# Designing a minibinder for a Sporosarcina DnaD domain protein

The target is a DnaD domain protein from Sporosarcina.

Target sequence: MNEQEGTLIDYFESTEPIEMLVEIGGHSPLPADVKLINRLETLHGLTKPVINVLLQYVILSENGKIQQTSVLSMASHLEMNNIKTAQQAFEFFKTQHALKKKWTEKNLREQGGKDLRLFTSDETYKKFTEILQHNGHTNLDDGFQSLVNQAYKEYIEIEQNSPEASLVKKH

Starting binder: SLRNMSRADLERYLRSTQILIDAVERRLRDNDDDDDDDDDDDDVDALENILFVLEMEFSVLVYLIRRMSQ

In silico complex, binder last:
């Protein structure tokens, strides 16, 4: 166990879930967050450290958002596997992160996905990774797809407001 | 614990974490270029796990520093 992982585990073991969410979001606790945490404790029997790791994992994996369906699904898996401590939860989510990444890559290949190799300046790479971290992406492939989707959304909006688009629109 | 660290110590830790993230990401890019000698993906999986830990820690450090700035 490296020192950085131990420090992170200590943070999760010593932090109240509501307090952690306030630190992450920078705002007062939302009633929905309070209800979710209470449900995780009472219905799924999760310990506070496990709840902390679960919520942070979902936020990091899901573009900075707490998707309630994802949280509740993973809570059931944590319950079924008798995960009680932050360290146990951390090991569980390392495995889940690796499996999700392998599964995503396999599905993309089966759908005709393309490998893309890019050379770029150090400055552009730093900007790219900074944006991905801000958006909660831990995977460069997911982050790239998210940025392309956002840029394409903006491109389509411009196309729809173009005089040329008005004359030839098919959709 | 992270909550008891001074702002200066948190900022130092954040910079060190960023350097490690950059180093791990570079090694992951280099592994994608290799035509591996039938080595399994254990090295890539280990780097991915390290990156996961570092990114979770980076997120926590950013939020703790942000609260001290306000």
């Amino acid at each position: 166990m490296n020192e950085q992982e131990g420090t992170l585990i200590d943070y999760f073991e010593s932090t109240e879930p509501i307090e952690m969410l306030v630190e992450i979001g920078g705002h007062s606790p939302l009633p929905a967050d309070v209800k979710l945490i209470n449900r995780l404790e009472t219905l799924h029997g999760l310990t506070k450290p496990v709840i902390n790791v679960l919520l942070q994992y979902v936020i990091l994996s899901e573009n900075g958002k707490i998707q309630q369906t994802s949280v509740l699904s993973m809570a059931s898996h944590l319950e079924m596997n008798n995960i009680k401590t932050a360290q146990q939860a951390f090991e569980f989510f390392k495995t889940q992160h690796a499996l999700k990444k392998k599964w995503t890559e396999k599905n993309l290949r089966e759908q005709g996905g393309k490998d893309l190799r890019l050379f770029t300046s150090d400055e552009t790479y730093k900007k790219f990774t900074e944006i991905l971290q801000h958006n909660g992406h831990t995977n460069l492939d997911d982050g790239f797809q998210s940025l392309v989707n956002q840029a394409y959304k903006e491109y389509i909006e411009i196309e729809q407001n173009s005089p040329e688009a008005s004359l030839v629109k098919k959709h | 614990s992270l909550r008891n660290m001074s702002r200066a110590d948190l900022e130092r830790y954040l910079r060190s974490t960023q350097i490690l993230i950059d180093a791990v990401e570079r090694r992951l890019r280099d592994n994608d270029d290799d035509d591996d000698d039938d080595d399994d993906d254990d090295d890539v999986d280990a780097l991915e796990n390290i990156l996961f830990v570092l990114e979770m820690e980076f997120s926590v450090l950013v939020y703790l520093i942000r609260r001290m700035s306000q």

All structures and outcomes here come from comparing computed models, and none is measured.

## Step 1: F52M+Y63R+R66V

Q: Is the F52M+Y63R+R66V variant predicted to hold onto the target as well as before?

A: No, its predicted hold is weaker, and the parent sequence stays. In the parent, binder F52 sits among target Y57, F93, K94 and H97, while binder Y63 rests against target I24 and R66 grazes it. The variant cannot be placed reliably. Losing two aromatic rings may matter, but the three effects cannot be separated.

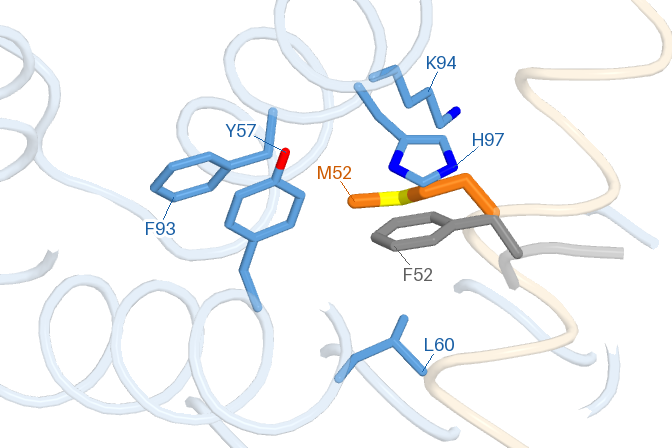
F52M near target Y57, F93, K94 and H97, with the old side chain gray, the new one orange and target residues blue. Dashes in these pictures mark polar contacts in a single prediction; the text follows the consensus of the predictions, so the two can differ.

## Step 2: R29K+M56E+E57R

Q: Is R29K+M56E+E57R likely to strengthen binding?

A: No, it is predicted to weaken it, and it is dropped. Binder R29 hydrogen-bonds to target Y125, E57 meets target Q4, and M56 nestles among target F12, Q56, L60 and F90. The variant has no dependable bound structure. Burying a charge in the largely nonpolar hollow around M56 is a plausible cost, though untested alone.

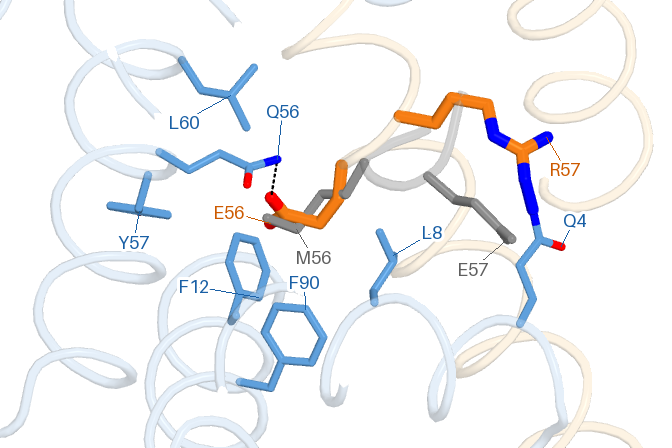
M56E and E57R near target Q4, F12, Q56, L60 and F90.

## Step 3: F52Y

Q: Does F52Y sacrifice predicted binding strength?

A: Yes, predicted strength falls, so phenylalanine stays. Tyrosine adds only a hydroxyl to the ring lying among target Y57, F93, K94 and H97, yet the model no longer settles on a binding position. The pocket may lack room or a hydrogen-bond partner for that group.

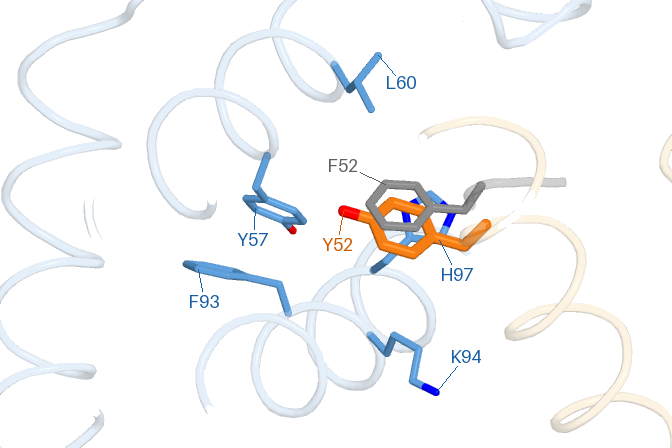
F52Y beside target Y57, L60, F93, K94 and H97.

## Step 4: R3Q+Y13F+R67Y

Q: Does the R3Q+Y13F+R67Y variant enhance modelled binding?

A: No, modelled binding is about the same, and the parent is retained. Binder R3 gives up salt bridges to target E19 and E23, and R67 its bridge to E23. Q3 and Y67 instead meet target G26 and H27, respectively, while position 13 loses its faint contacts. The binder also shifts, bringing its first helix against target K126, Q133 and L140, which may offset the losses.

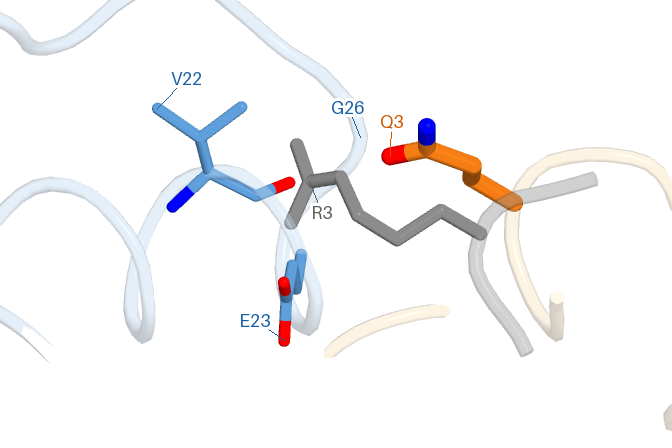
R3Q near target V22, E23 and G26, with the old binder laid onto the new pose.

## Step 5: L20T+N49Q

Q: Is predicted binding lost with L20T+N49Q?

A: No, it is predicted to be roughly preserved, and the parent stands. Binder L20 only brushes target Q4, and threonine makes no lasting contact. At binder position 49, glutamine lies against target K94 just as asparagine does, so little changes at the interface.

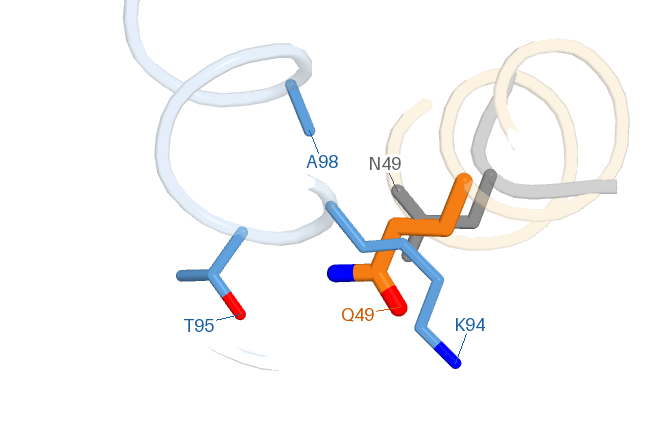
N49Q near target K94, T95 and A98.

## Step 6: E57Y

Q: Can you tell whether E57Y damages the modelled interface?

A: No damage appears: predicted binding improves greatly, and this becomes the parent sequence. On the binder's second helix, glutamate reaches only target Q4, whereas tyrosine covers Q4, T7 and L8. Binder V53 and L54 also gain contact with Q4. A broad, uncharged side chain probably suits this stretch of target helix because it can shield nonpolar surface without burying a charge.

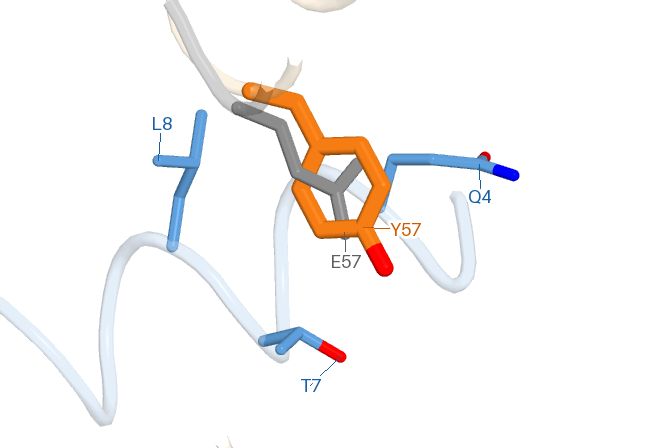
E57Y beside target Q4, T7 and L8.

## Step 7: F52T+L64H

Q: In the model, does F52T+L64H grip the target as well as before?

A: No, the modelled grip is far weaker and the pair is discarded. Binder F52 contacts target Y57, F90, F93, K94 and H97, while L64 merely skims target E23. No trustworthy complex emerges for the variant. Small, polar threonine probably leaves the aromatic pocket underfilled, although L64H may contribute.

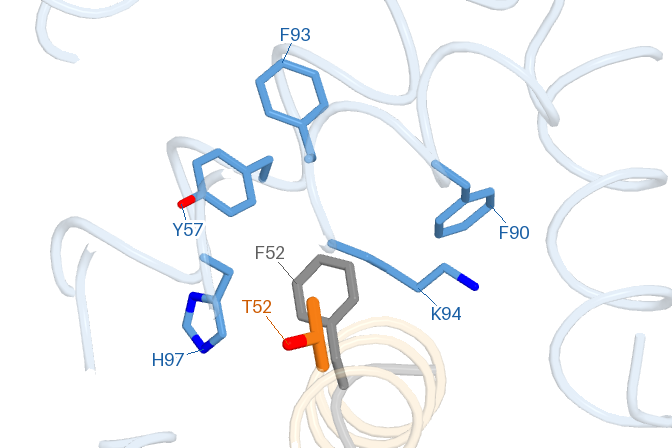
F52T amid target Y57, F90, F93, K94 and H97.

## Step 8: F58H+Y63Q

Q: Should we expect F58H+Y63Q to strengthen binding?

A: Yes, predicted binding improves, and both substitutions are carried forward. Binder Y63 lies against target E23 and I24. Glutamine keeps the I24 contact and adds a hydrogen bond to target Q56, which binder V60 now touches too. Position 58 makes no consistent target contact before or after. The new hydrogen bond is an appealing explanation, but neither substitution is tested alone.

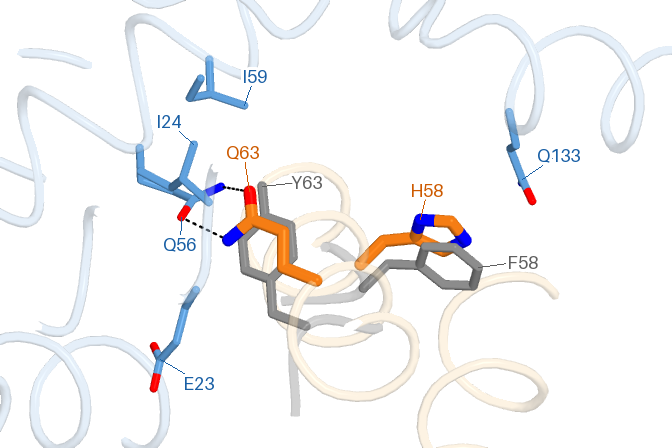
Y63Q and F58H with target E23, I24, Q56, I59 and Q133.

## Step 9: Q18M+E48R+Y57R

Q: Does Q18M+E48R+Y57R give up binding strength in the prediction?

A: Yes, computed strength drops, and the parent is kept. Binder E48 forms a salt bridge with target K101, whereas arginine puts a positive charge near target K102. Binder R57 keeps target Q4 and L8 but loses T7. There are gains: binder M18 reaches target Y125 and T129, and binder E55 bonds with target H97 and K101. Charge repulsion and poorer coverage of L8's surroundings may outweigh them.

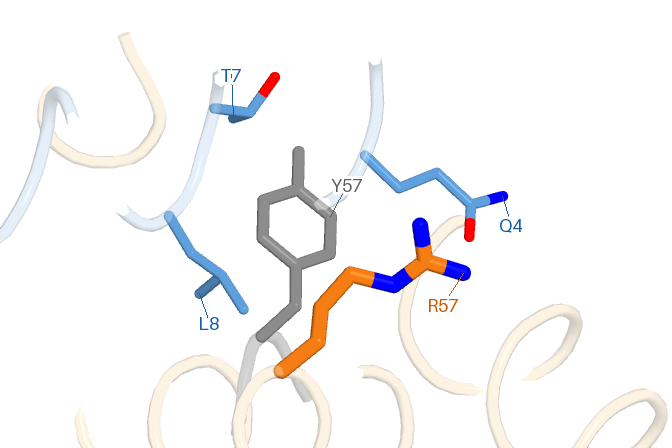
Y57R beside target Q4, T7 and L8.

## Step 10: L54M

Q: Is L54M expected to enhance binding to the target?

A: No, expected binding is essentially unaltered, so leucine stays. Methionine turns a glancing contact with target Q4 into a fuller one, while binder R3 loses touch with target T15. Position 54 seems peripheral enough to accept either nonpolar side chain.

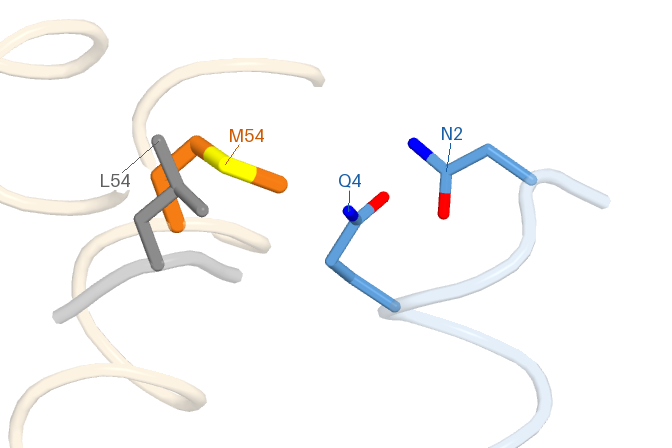
L54M near target N2 and Q4.

## Step 11: Q18L

Q: Does the model show binding lost with Q18L?

A: No, modelled binding holds about level, and the parent is unchanged. Neither side chain at this position on the binder's first helix stays in contact with the target. Elsewhere, binder D45 loses its salt bridge to target K102 and E48 fits less closely against target K101, without evident cost.

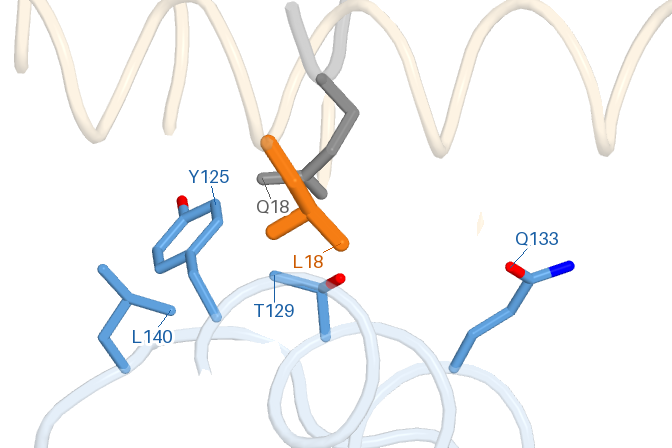
Q18L with target Y125, T129, Q133 and L140.

## Step 12: N49D+S59L+R67Y

Q: Would N49D+S59L+R67Y be predicted to damage the interface?

A: No, binding is predicted to benefit, and all three join the parent sequence. Binder position 59 trades serine's hydrogen bond to target Q56 for leucine's contacts with target I59 and L60. Y67 touches target V22 as well as the E23 that arginine reaches. D49 remains against target K94, whose charge it complements, though no salt bridge appears. Added nonpolar contact may explain the gain, but the credit belongs to the set.

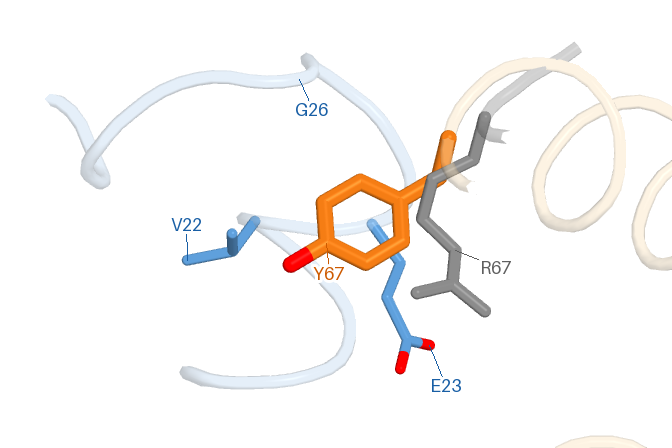
R67Y beside target V22, E23 and G26.

## Step 13: M56A+V60N+Y67L

Q: Is M56A+V60N+Y67L computed to hold the target as firmly as the parent does?

A: No, the computed hold is much poorer, and the variant is set aside. In the parent, binder M56 fills the space among target F12, Q56, Y57, L60 and F90, V60 meets target L8 and Y11, and Y67 meets target V22 and E23. The variant's placement is too uncertain to read. Alanine could leave a cavity, and asparagine could bring a polar group onto a greasy surface.

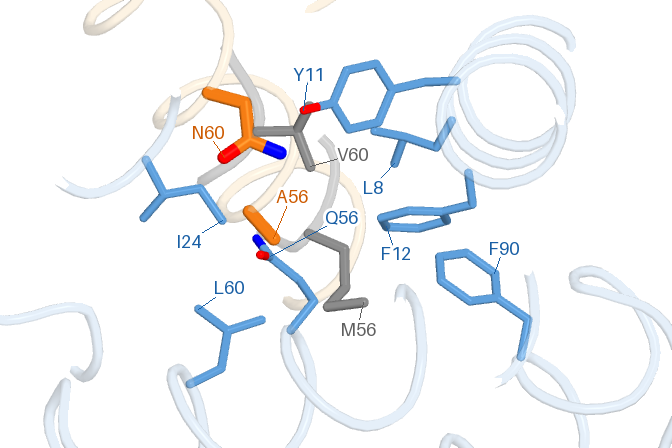
M56A and V60N near target L8, Y11, F12, Q56, L60 and F90.

## Step 14: I19A+R27Q+Y57L

Q: Is stronger binding likely with I19A+R27Q+Y57L?

A: No, the prediction is roughly neutral, and the parent remains. Binder positions 19 and 27 stay clear of the target. Binder L57 loses target T7 but retains Q4 and L8, while binder D22 and E55 gain hydrogen bonds to target Y125 and H97, respectively. An uncharged, bulky side chain may therefore matter more at 57 than the ring itself.

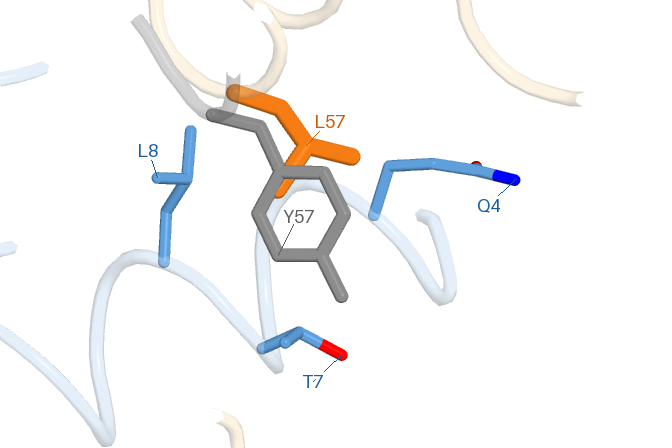
Y57L beside target Q4, T7 and L8.

## Step 15: L20M+D32K

Q: Does L20M+D32K sacrifice modelled binding strength?

A: No, modelled strength is about preserved, and the pair is not adopted. Binder M20 grazes target Q4 much as leucine does. D32 has no regular partner, whereas K32 forms a salt bridge with target E105. Meanwhile, binder L64 and Y67 lose contact with target E23 and V22, respectively, perhaps cancelling any benefit.

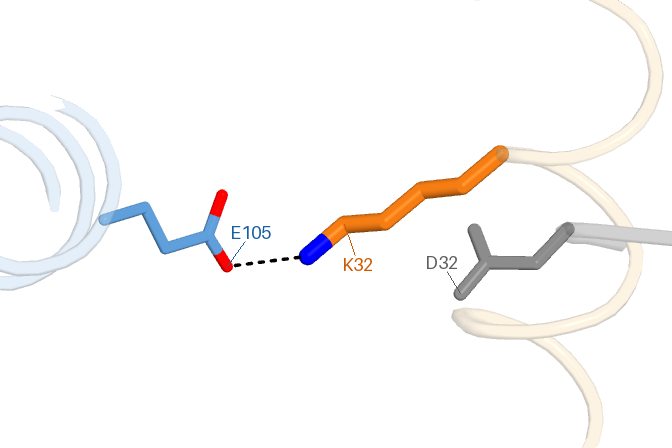
D32K with target E105.

## Step 16: R3S

Q: Does R3S enhance predicted binding?

A: No, predicted binding hardly changes, so arginine stays. From the binder's opening loop, R3 lies against target Y11 and T15 and forms salt bridges with target E19 and E23. Serine keeps only a light touch on Y11, while binder V60 regains target Q56. Those bridges seem dispensable, perhaps because water competes well for exposed charges.

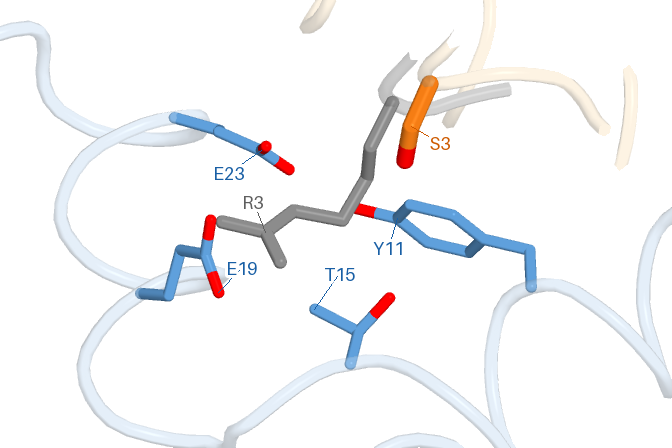
R3S near target Y11, T15, E19 and E23.

## The resulting design

The best design is the parent from step 12, carrying N49D+E57Y+F58H+S59L+Y63Q+R67Y. It is predicted to bind far better than the start, with a confidently modelled interface.

Final binder: SLRNMSRADLERYLRSTQILIDAVERRLRDNDDDDDDDDDDDDVDALEDILFVLEMYHLVLVQLIRYMSQ

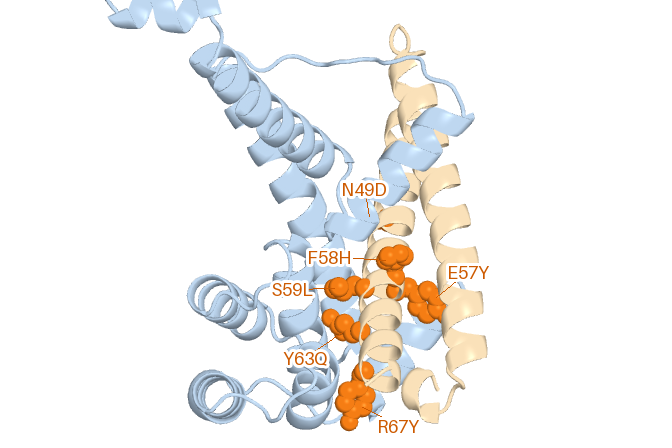
The final complex, with the target pale blue, the binder pale orange and side chains that differ from the start as orange spheres.

## What this target wants

The predictions favor an interface carried by the binder's second helix. They favor phenylalanine at 52, in the pocket around target Y57, F93 and H97, and retaining nonpolar M56 and V60 against target L8, Y11, F12, L60 and F90. Position 57 appears to want a large, uncharged side chain over target Q4 and L8, with tyrosine the clearest gain.

With support only from combined substitutions, the models also favor binder L59 against target I59 and L60, Q63 hydrogen-bonding to target Q56, Y67 beside target V22, and acidic residues at 48 and 49 facing target lysines. Binder positions 3, 18 and 54 tolerate some change, and extra salt bridges at the edge promise little.

The predictions disfavor even an added hydroxyl at 52. More tentatively, they argue against shrinking or charging 56, making 60 polar, and placing arginine at 48 or 57.